Researcher: The target is a Cd(II)/Pb(II)-responsive transcriptional regulator from an unclassified Synechococcus.

Target sequence: MDAVMRIGELASATGVAVETLRFYEQEQLLTPPRRSRANYRLYTEDHLEQVRFIRHCRSLDIGIDEIRRLLSLRSHPNQSCLAVNRLLDEKLLQVDHRLRELQDLQAELQQLRSCCTAPATAADCGILQSLEQAAQPDH

Starting minibinder: VSRRARRFFALVVELLRETDDDEEFREAFRRARAEARRLGVSEETQRDGLAYYFDNPEAARRALRQ

The two are predicted to dock like this:
């Protein structure tokens, strides 16, 4: 027999604020909860699992529309996983692009650091001069 | 995402946080989405912008103190 809980109890059990749970409901990420006779929401263990899944996806920087697609696949287990594979491929490409950008930044910082290998005054520092030159406006 | 758009999302999230009534919450959410459309913000950017400030309430408060 599955326990039912109100929104405050769901928030406590998942560590997700009440207003964030309302946002998830507005974005149609949660299965609509049953209503009590007094018209307040009754959540189940399935809702608890949905919220934990959403929280985990958010921690991986997965967008709201992407989460909706993943939740749909959980509800229809006979569907192909091609959409999940495409989502992951897209995320991996984004990560690869960001890694390349960070590697380029690292190389630039290493080059700047190599311009000043001995103690010097601020007036003689090639790193400071390079940064000051990059900050100047065009003509 | 522009600084104006980020401040807008922060404001919306803080307004929704103060709303206890379900109907008022839905109406405030509807108005916010309509305003974001007038600003030319895509539906996807609206959802992700709002999600960011729901995930990060201290960031929302910092954005509004300016």
């Amino acid at each position: 027999m599955d326990a039912v809980m109100r929104i405050g109890e769901l928030a406590s059990a998942t560590g997700v604020a009440v207003e964030t749970l309302r946002f998830y409901e507005q974005e149609q990420l949660l299965t609509p909860p049953r209503r009590s006779r007094a018209n307040y929401r009754l959540y189940t263990e399935d809702h608890l699992e949905q919220v934990r899944f959403i929280r985990h996806c958010r921690s991986l920087d997965i967008g709201i529309d992407e989460i909706r697609r993943l939740l749909s696949l959980r509800s229809h287990p006979n569907q192909s996983c091609l959409a999940v594979n495409r989502l992951l491929d897209e995320k991996l490409l984004q990560v690869d692009h960001r890694l390349r950008e960070l590697q380029d930044l690292q190389a630039e910082l290493q080059q700047l650091r190599s311009c000043c290998t001995a103690p010097a005054t601020a007036a003689d520092c090639g790193i400071l001069q390079s940064l000051e030159q990059a900050a100047q406006p065009d003509h | 995402v522009s600084r104006r758009a980020r401040r807008f999302f922060a404001l919306v999230v803080e307004l929704l946080r103060e709303t206890d009534d379900d109907e008022e919450f839905r109406e405030a959410f509807r108005r916010a989405r309509a305003e974001a459309r007038r600003l030319g913000v895509s539906e996807e950017t609206q959802r992700d912008g709002l999600a960011y400030y729901f995930d990060n309430p201290e960031a929302a408060r910092r954005a509004l103190r300016q």

Modeller: All structures and binding effects here are predictions, not measurements, and may be mistaken.

Researcher: What does A51Q do in the binder's third helix?

Modeller: It is predicted to be severely damaging. Ala51 sits against the target's Phe23 and Ile64, and with glutamine the binder has no reliable placement. A longer, polar side chain probably fits poorly into this close hydrophobic contact.

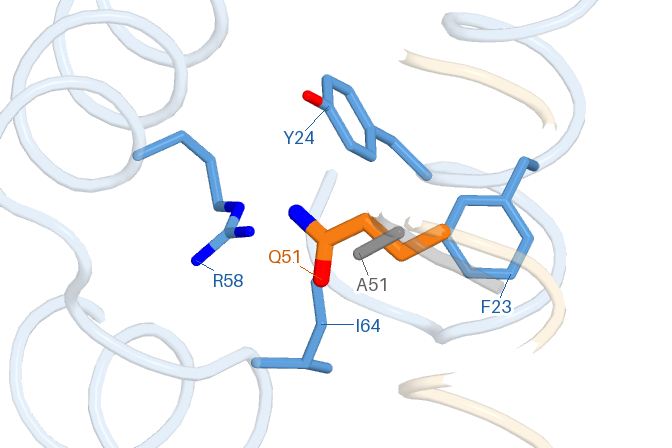
A51Q near target Phe23, Tyr24, Arg58 and Ile64, with the old side chain gray, the new one orange and target residues blue. Dashes in these pictures mark polar contacts in a single prediction; a bond that most other predictions lack is treated as absent in the text.

Researcher: And D48Q, a turn earlier?

Modeller: This mutant is also predicted to be very damaging. Asp48 hydrogen-bonds to the backbone of target Ile64, whereas the glutamine version cannot be placed with confidence. A short carboxylate is a good acceptor for a backbone NH, and a longer, neutral amide may not reproduce that fit.

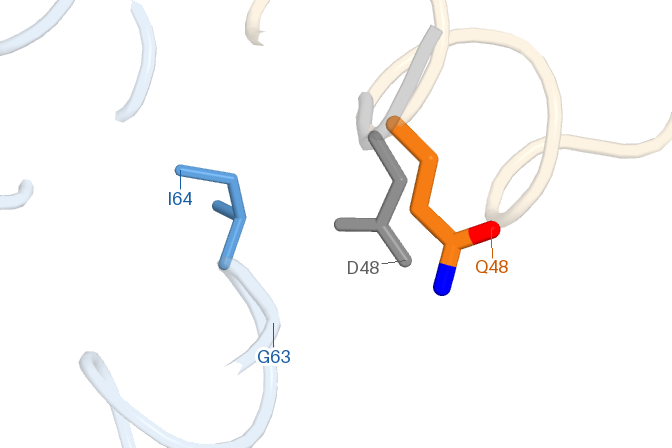
D48Q beside target Gly63 and Ile64.

Researcher: How does F54V fare, on the same helix?

Modeller: The prediction is that it is highly damaging. Phe54 rests against target Glu19, Thr20 and Phe23. The mutant's bound arrangement is uncertain, but valine is probably too short to cover that patch, and its branching suits helices less well.

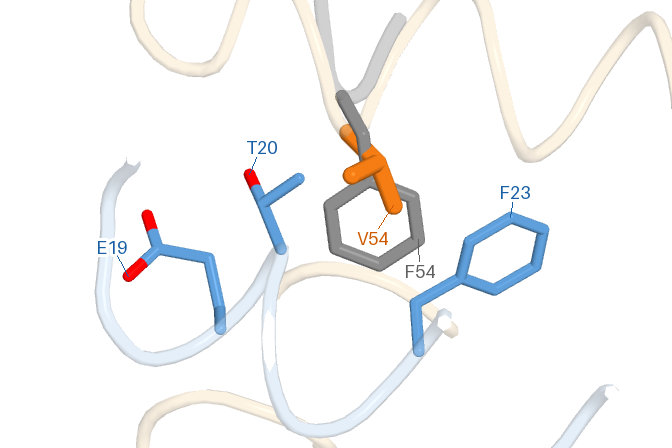
F54V with target Glu19, Thr20 and Phe23.

Researcher: What about F29I, in the second helix?

Modeller: It is predicted to be advantageous, and this mutant becomes the working design. Phe29 touches target Phe23 and Gln26. Isoleucine keeps only the Gln26 contact, while binder Phe25 now reaches Phe23. The benefit may come from this repacking of a neighbour.

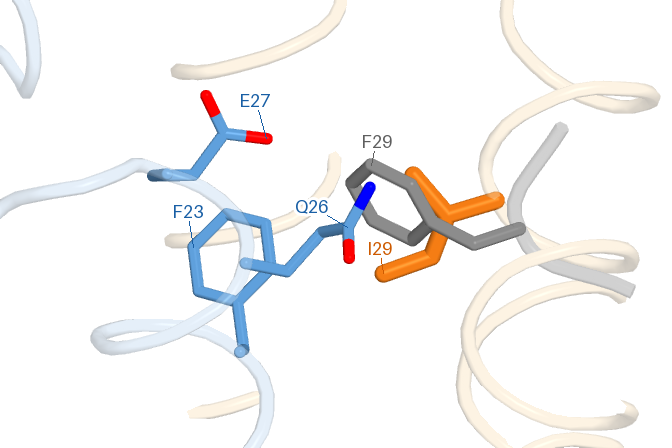
F29I near target Phe23, Gln26 and Glu27.

Researcher: With Ile29 in place, what does Y52E do?

Modeller: It is predicted to be strongly damaging. Both tyrosine and glutamate at this third-helix position only graze target Arg58, and binder Phe54 gains a backbone hydrogen bond to target Thr20. These contacts do not explain the loss.

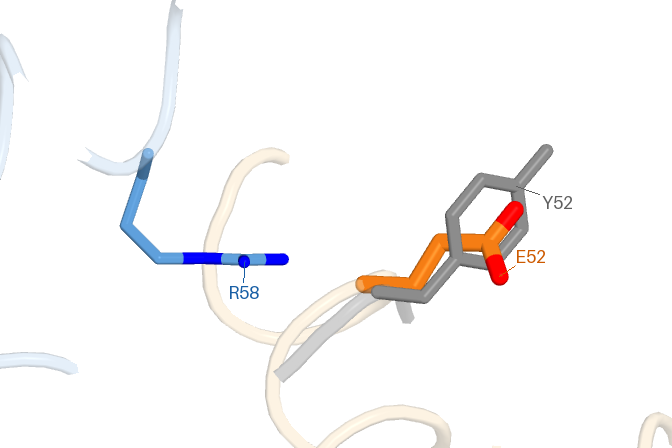
Y52E alongside target Arg58.

Researcher: And R17F, in the first helix?

Modeller: That replacement is predicted to be very damaging. Arg17 lies against target Glu19. Phenylalanine keeps that contact and adds target Ala17, and the backbone bond from binder Phe54 to target Thr20 appears again. A positive charge near the acidic Glu19 probably matters more than the added packing.

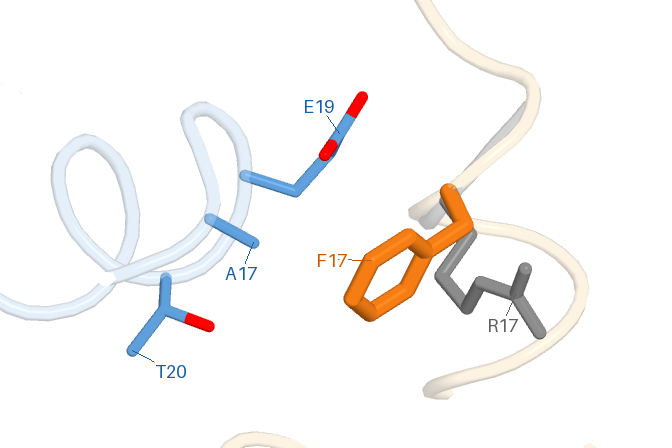
R17F with target Ala17, Glu19 and Thr20.

Researcher: What happens with D55S, in the third helix?

Modeller: The mutant is predicted to be severely damaging. Asp55 touches target Arg58 and forms a salt bridge with it, while serine leaves no dependable model of the complex. Being neutral and shorter, it presumably cannot replace that charge pairing.

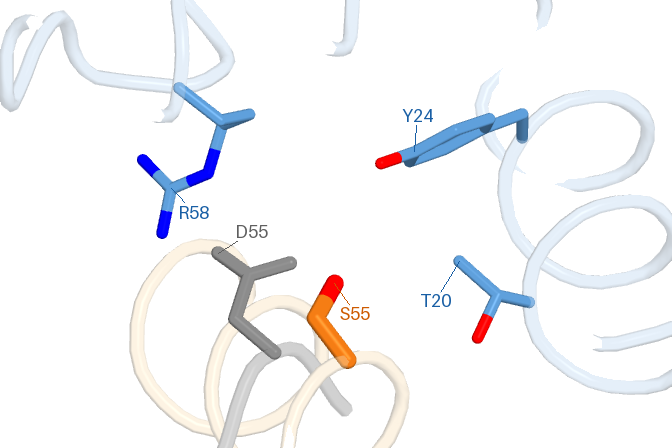
D55S near target Thr20, Tyr24 and Arg58.

Researcher: How about F25Q, in the second helix?

Modeller: It too is predicted to be highly damaging. In the working design, Phe25 lies against target Arg22 and Phe23. With glutamine, it is unclear how the binder would sit. The likely cost is the broad ring, which suits packing against both an arginine and another aromatic.

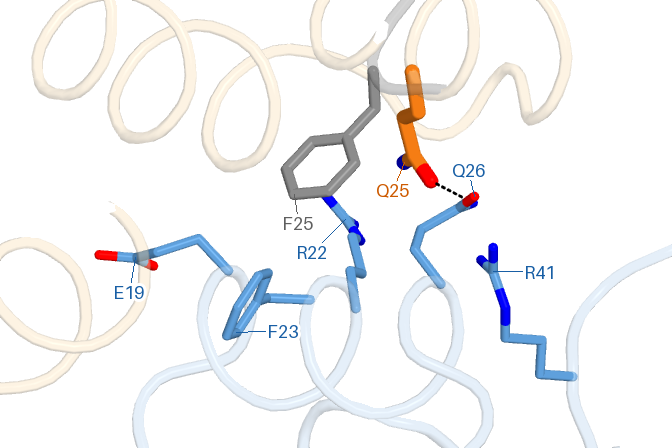
F25Q with target Glu19, Arg22, Phe23, Gln26 and Arg41.

Researcher: And F25Y at that position?

Modeller: Tyrosine is predicted to be tolerated, with essentially no change, so the working design keeps Phe25. Tyr25 retains the packing against target Arg22 and Phe23 and hydrogen-bonds to the backbone of target Glu19 and Phe23. Binder Arg26 also comes near the like-charged target Arg41, which may offset those bonds. Taken with the glutamine result, this suggests that the ring is what counts.

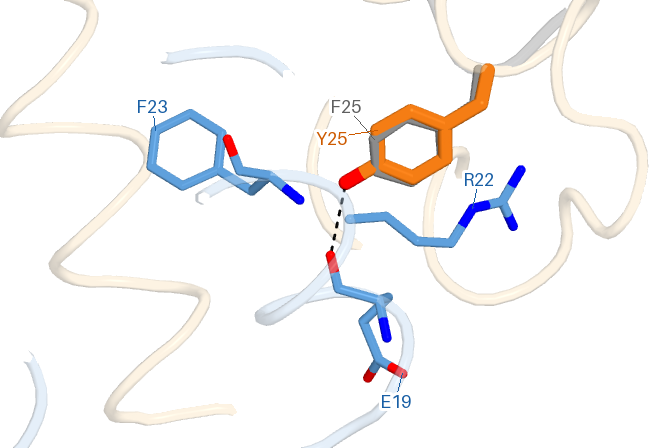
F25Y beside target Glu19, Arg22 and Phe23.

Researcher: What does D22Q do, earlier in that helix?

Modeller: It is predicted to be very damaging. Binder Asp22 forms salt bridges with target Arg22, Arg35 and Arg41, and no trustworthy arrangement emerges with glutamine. This cluster of arginines seems to need a negative partner, which an amide cannot supply.

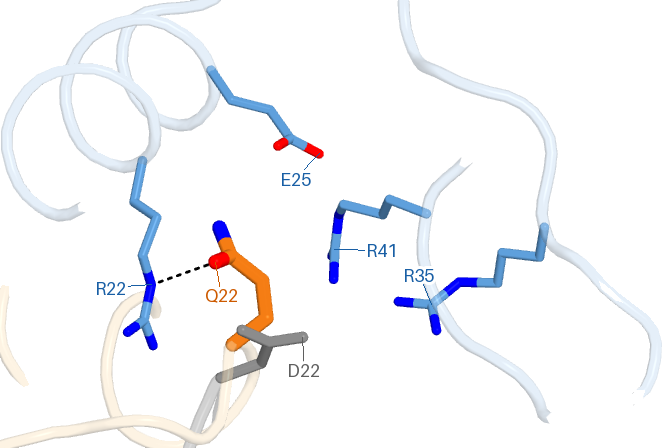
D22Q among target Arg22, Glu25, Arg35 and Arg41.

Researcher: Returning to binder position 55, what about D55E?

Modeller: It is predicted to be damaging, though less so than serine. Glutamate keeps the packing and salt bridge with target Arg58 and adds a hydrogen bond to target Tyr24, while binder Phe54 gains its backbone bond to target Thr20. Keeping the charge seems to limit the harm. The contacts leave the remaining loss unexplained, although the longer, more flexible chain may cost more to hold in place.

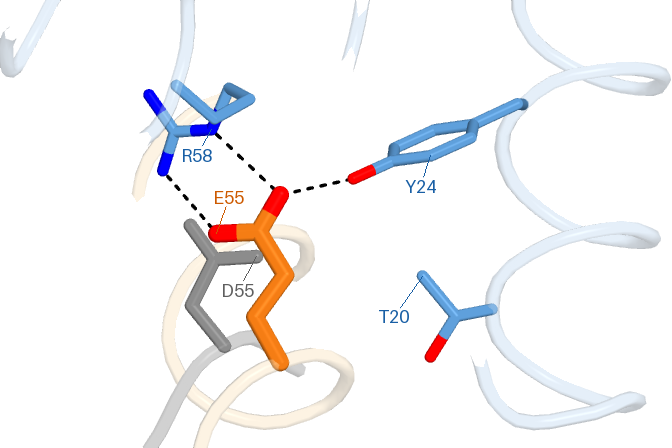
D55E with target Thr20, Tyr24 and Arg58.

Researcher: How does R47L fare, in the third helix?

Modeller: Leucine is predicted to be strongly damaging. Arg47 contacts target Glu27 and Ile64 and forms a salt bridge with target Asp65, despite lying near target Arg68. Leucine keeps the packing and removes that like-charge pairing, and the backbone bond from binder Phe54 to target Thr20 appears. Losing the salt bridge apparently outweighs all of this.

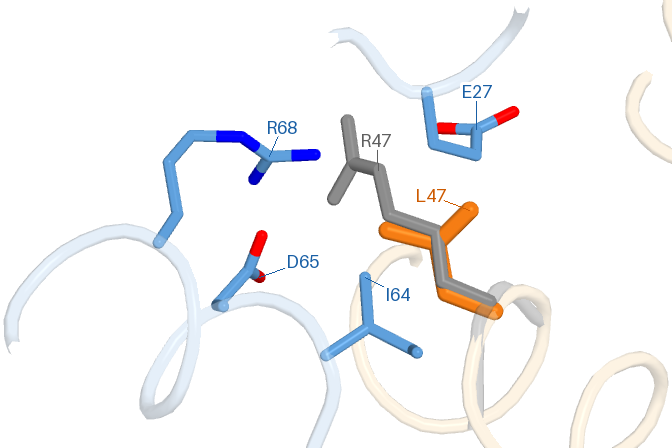
R47L near target Glu27, Ile64, Asp65 and Arg68.

Researcher: And E44D, a turn before it?

Modeller: The prediction is that it is severely damaging. Glu44 touches target Asp65 and sits near the negative charges of both Asp65 and target Glu66. Aspartate loses the packing and is no longer near Glu66, but stays close to Asp65. It may keep the repulsion without the useful contact, though that hardly accounts for so large an effect.

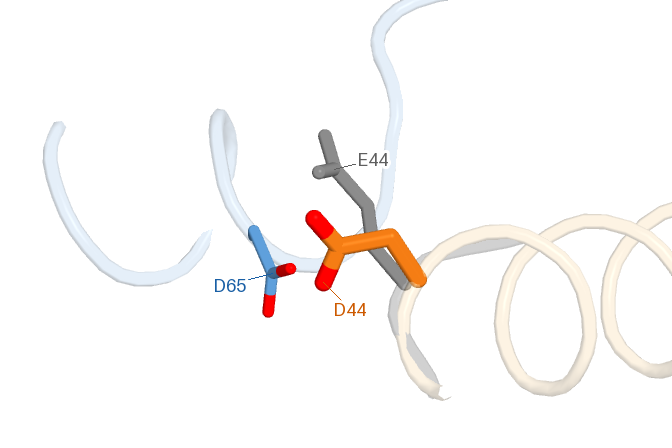
E44D beside target Asp65.

Researcher: What does I29Y do, back in the second helix?

Modeller: It is predicted to be advantageous, and Tyr29 enters the working design. Where isoleucine touches only target Gln26, tyrosine also reaches target Phe23 and hydrogen-bonds to target Glu27. Binder Phe25 trades its contact with Phe23 for one with target Glu19, and binder Asp21 loses a backbone hydrogen bond to target Arg22. The original phenylalanine has the same packing partners as tyrosine yet fares worse than isoleucine, so the hydroxyl's bond is a likelier source of the gain than the ring alone.

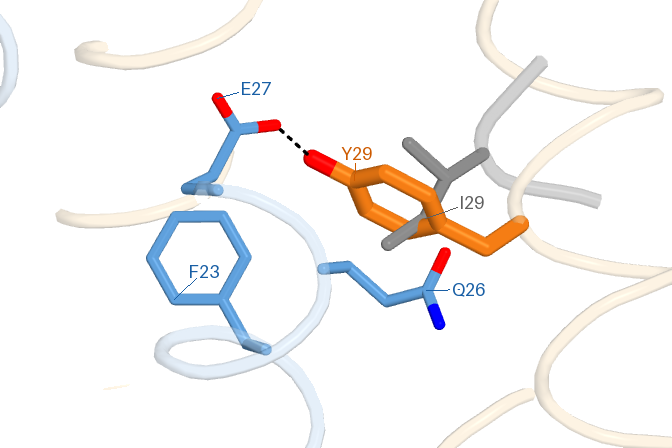
I29Y with target Phe23, Gln26 and Glu27.

Researcher: With Tyr29 in place, what about R47F?

Modeller: This replacement is predicted to be highly damaging. Arg47 now forms salt bridges with target Glu27 and Asp65. Phenylalanine gives these up and lies against target Phe23, Glu27, Leu29 and Ile64. Binder Tyr29 gains packing against Glu27, but the binder loses Asp48's bond to the Ile64 backbone, Phe25's contact with target Glu19 and Asp55's packing against target Arg58. As with leucine, hydrophobic contact seems a poor substitute for the charge.

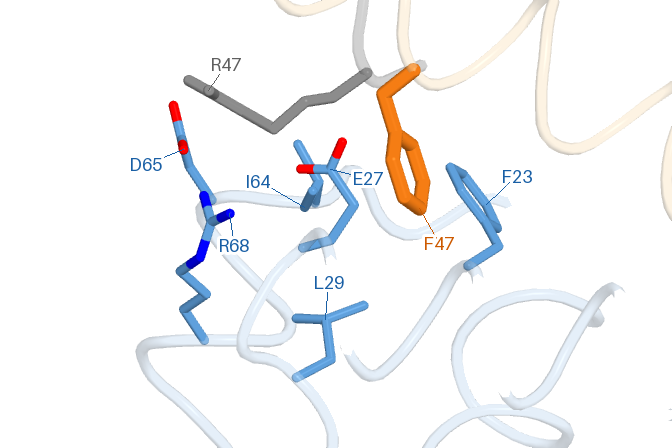
R47F among target Phe23, Glu27, Leu29, Ile64, Asp65 and Arg68.

Researcher: And R26Q, in the second helix?

Modeller: It is predicted to be tolerated, making no real difference, and the working design keeps Arg26. That arginine lies near the like-charged target Arg35. Glutamine removes the pairing and touches the target's own Gln26, which suggests that neither the repulsion nor the new contact matters much.

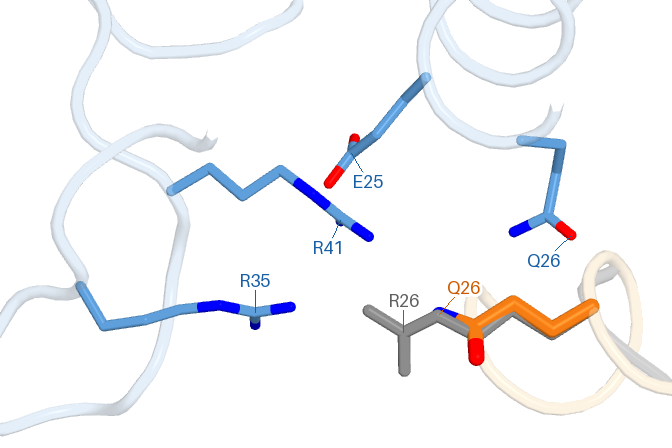
R26Q near target Glu25, Gln26, Arg35 and Arg41.

Researcher: Which design comes out best overall?

Modeller: The one carrying only F29Y, reached by way of isoleucine. It is predicted to be far better than the starting binder, and its interface is modelled with confidence.

Final sequence: VSRRARRFFALVVELLRETDDDEEFREAYRRARAEARRLGVSEETQRDGLAYYFDNPEAARRALRQ

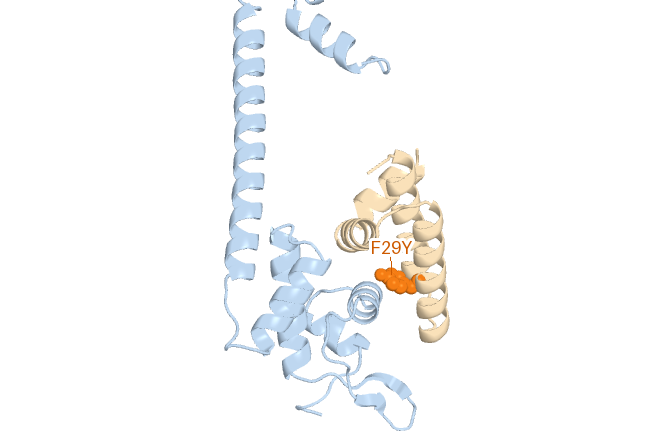
The whole final complex, with the target pale blue, the binder pale orange and the F29Y side chain as orange spheres.

Researcher: What does this target want from a binder?

Modeller: The predictions favor a hydrophobic centre around target Phe23, supplied by binder Tyr29, Leu50, a small Ala51 and a large Phe54, with an aromatic ring nearby at binder position 25. Tyrosine is the best of the residues tried at position 29, probably because it combines packing with a hydrogen bond to target Glu27.

Around that centre, they favor matched charges: binder Asp22 at the target's arginine cluster, Asp55 at target Arg58, Arg47 between target Glu27 and Asp65, and Arg17 by target Glu19. Binder Asp48 is preferred for the backbone of target Ile64. Binder Arg33 also pairs with target Glu27, and the binder's loop residues Thr19 and Asp20 make backbone hydrogen bonds to target Arg22, though no mutant tests their importance.

The predictions argue against removing the tested charges from those pairings, even for more packing, and against glutamine at binder positions 25, 48 and 51. They also disfavor changing the length of binder Glu44 or Asp55, or turning Tyr52 into glutamate despite its slight contact. Binder position 26 is more forgiving, accepting either arginine or glutamine.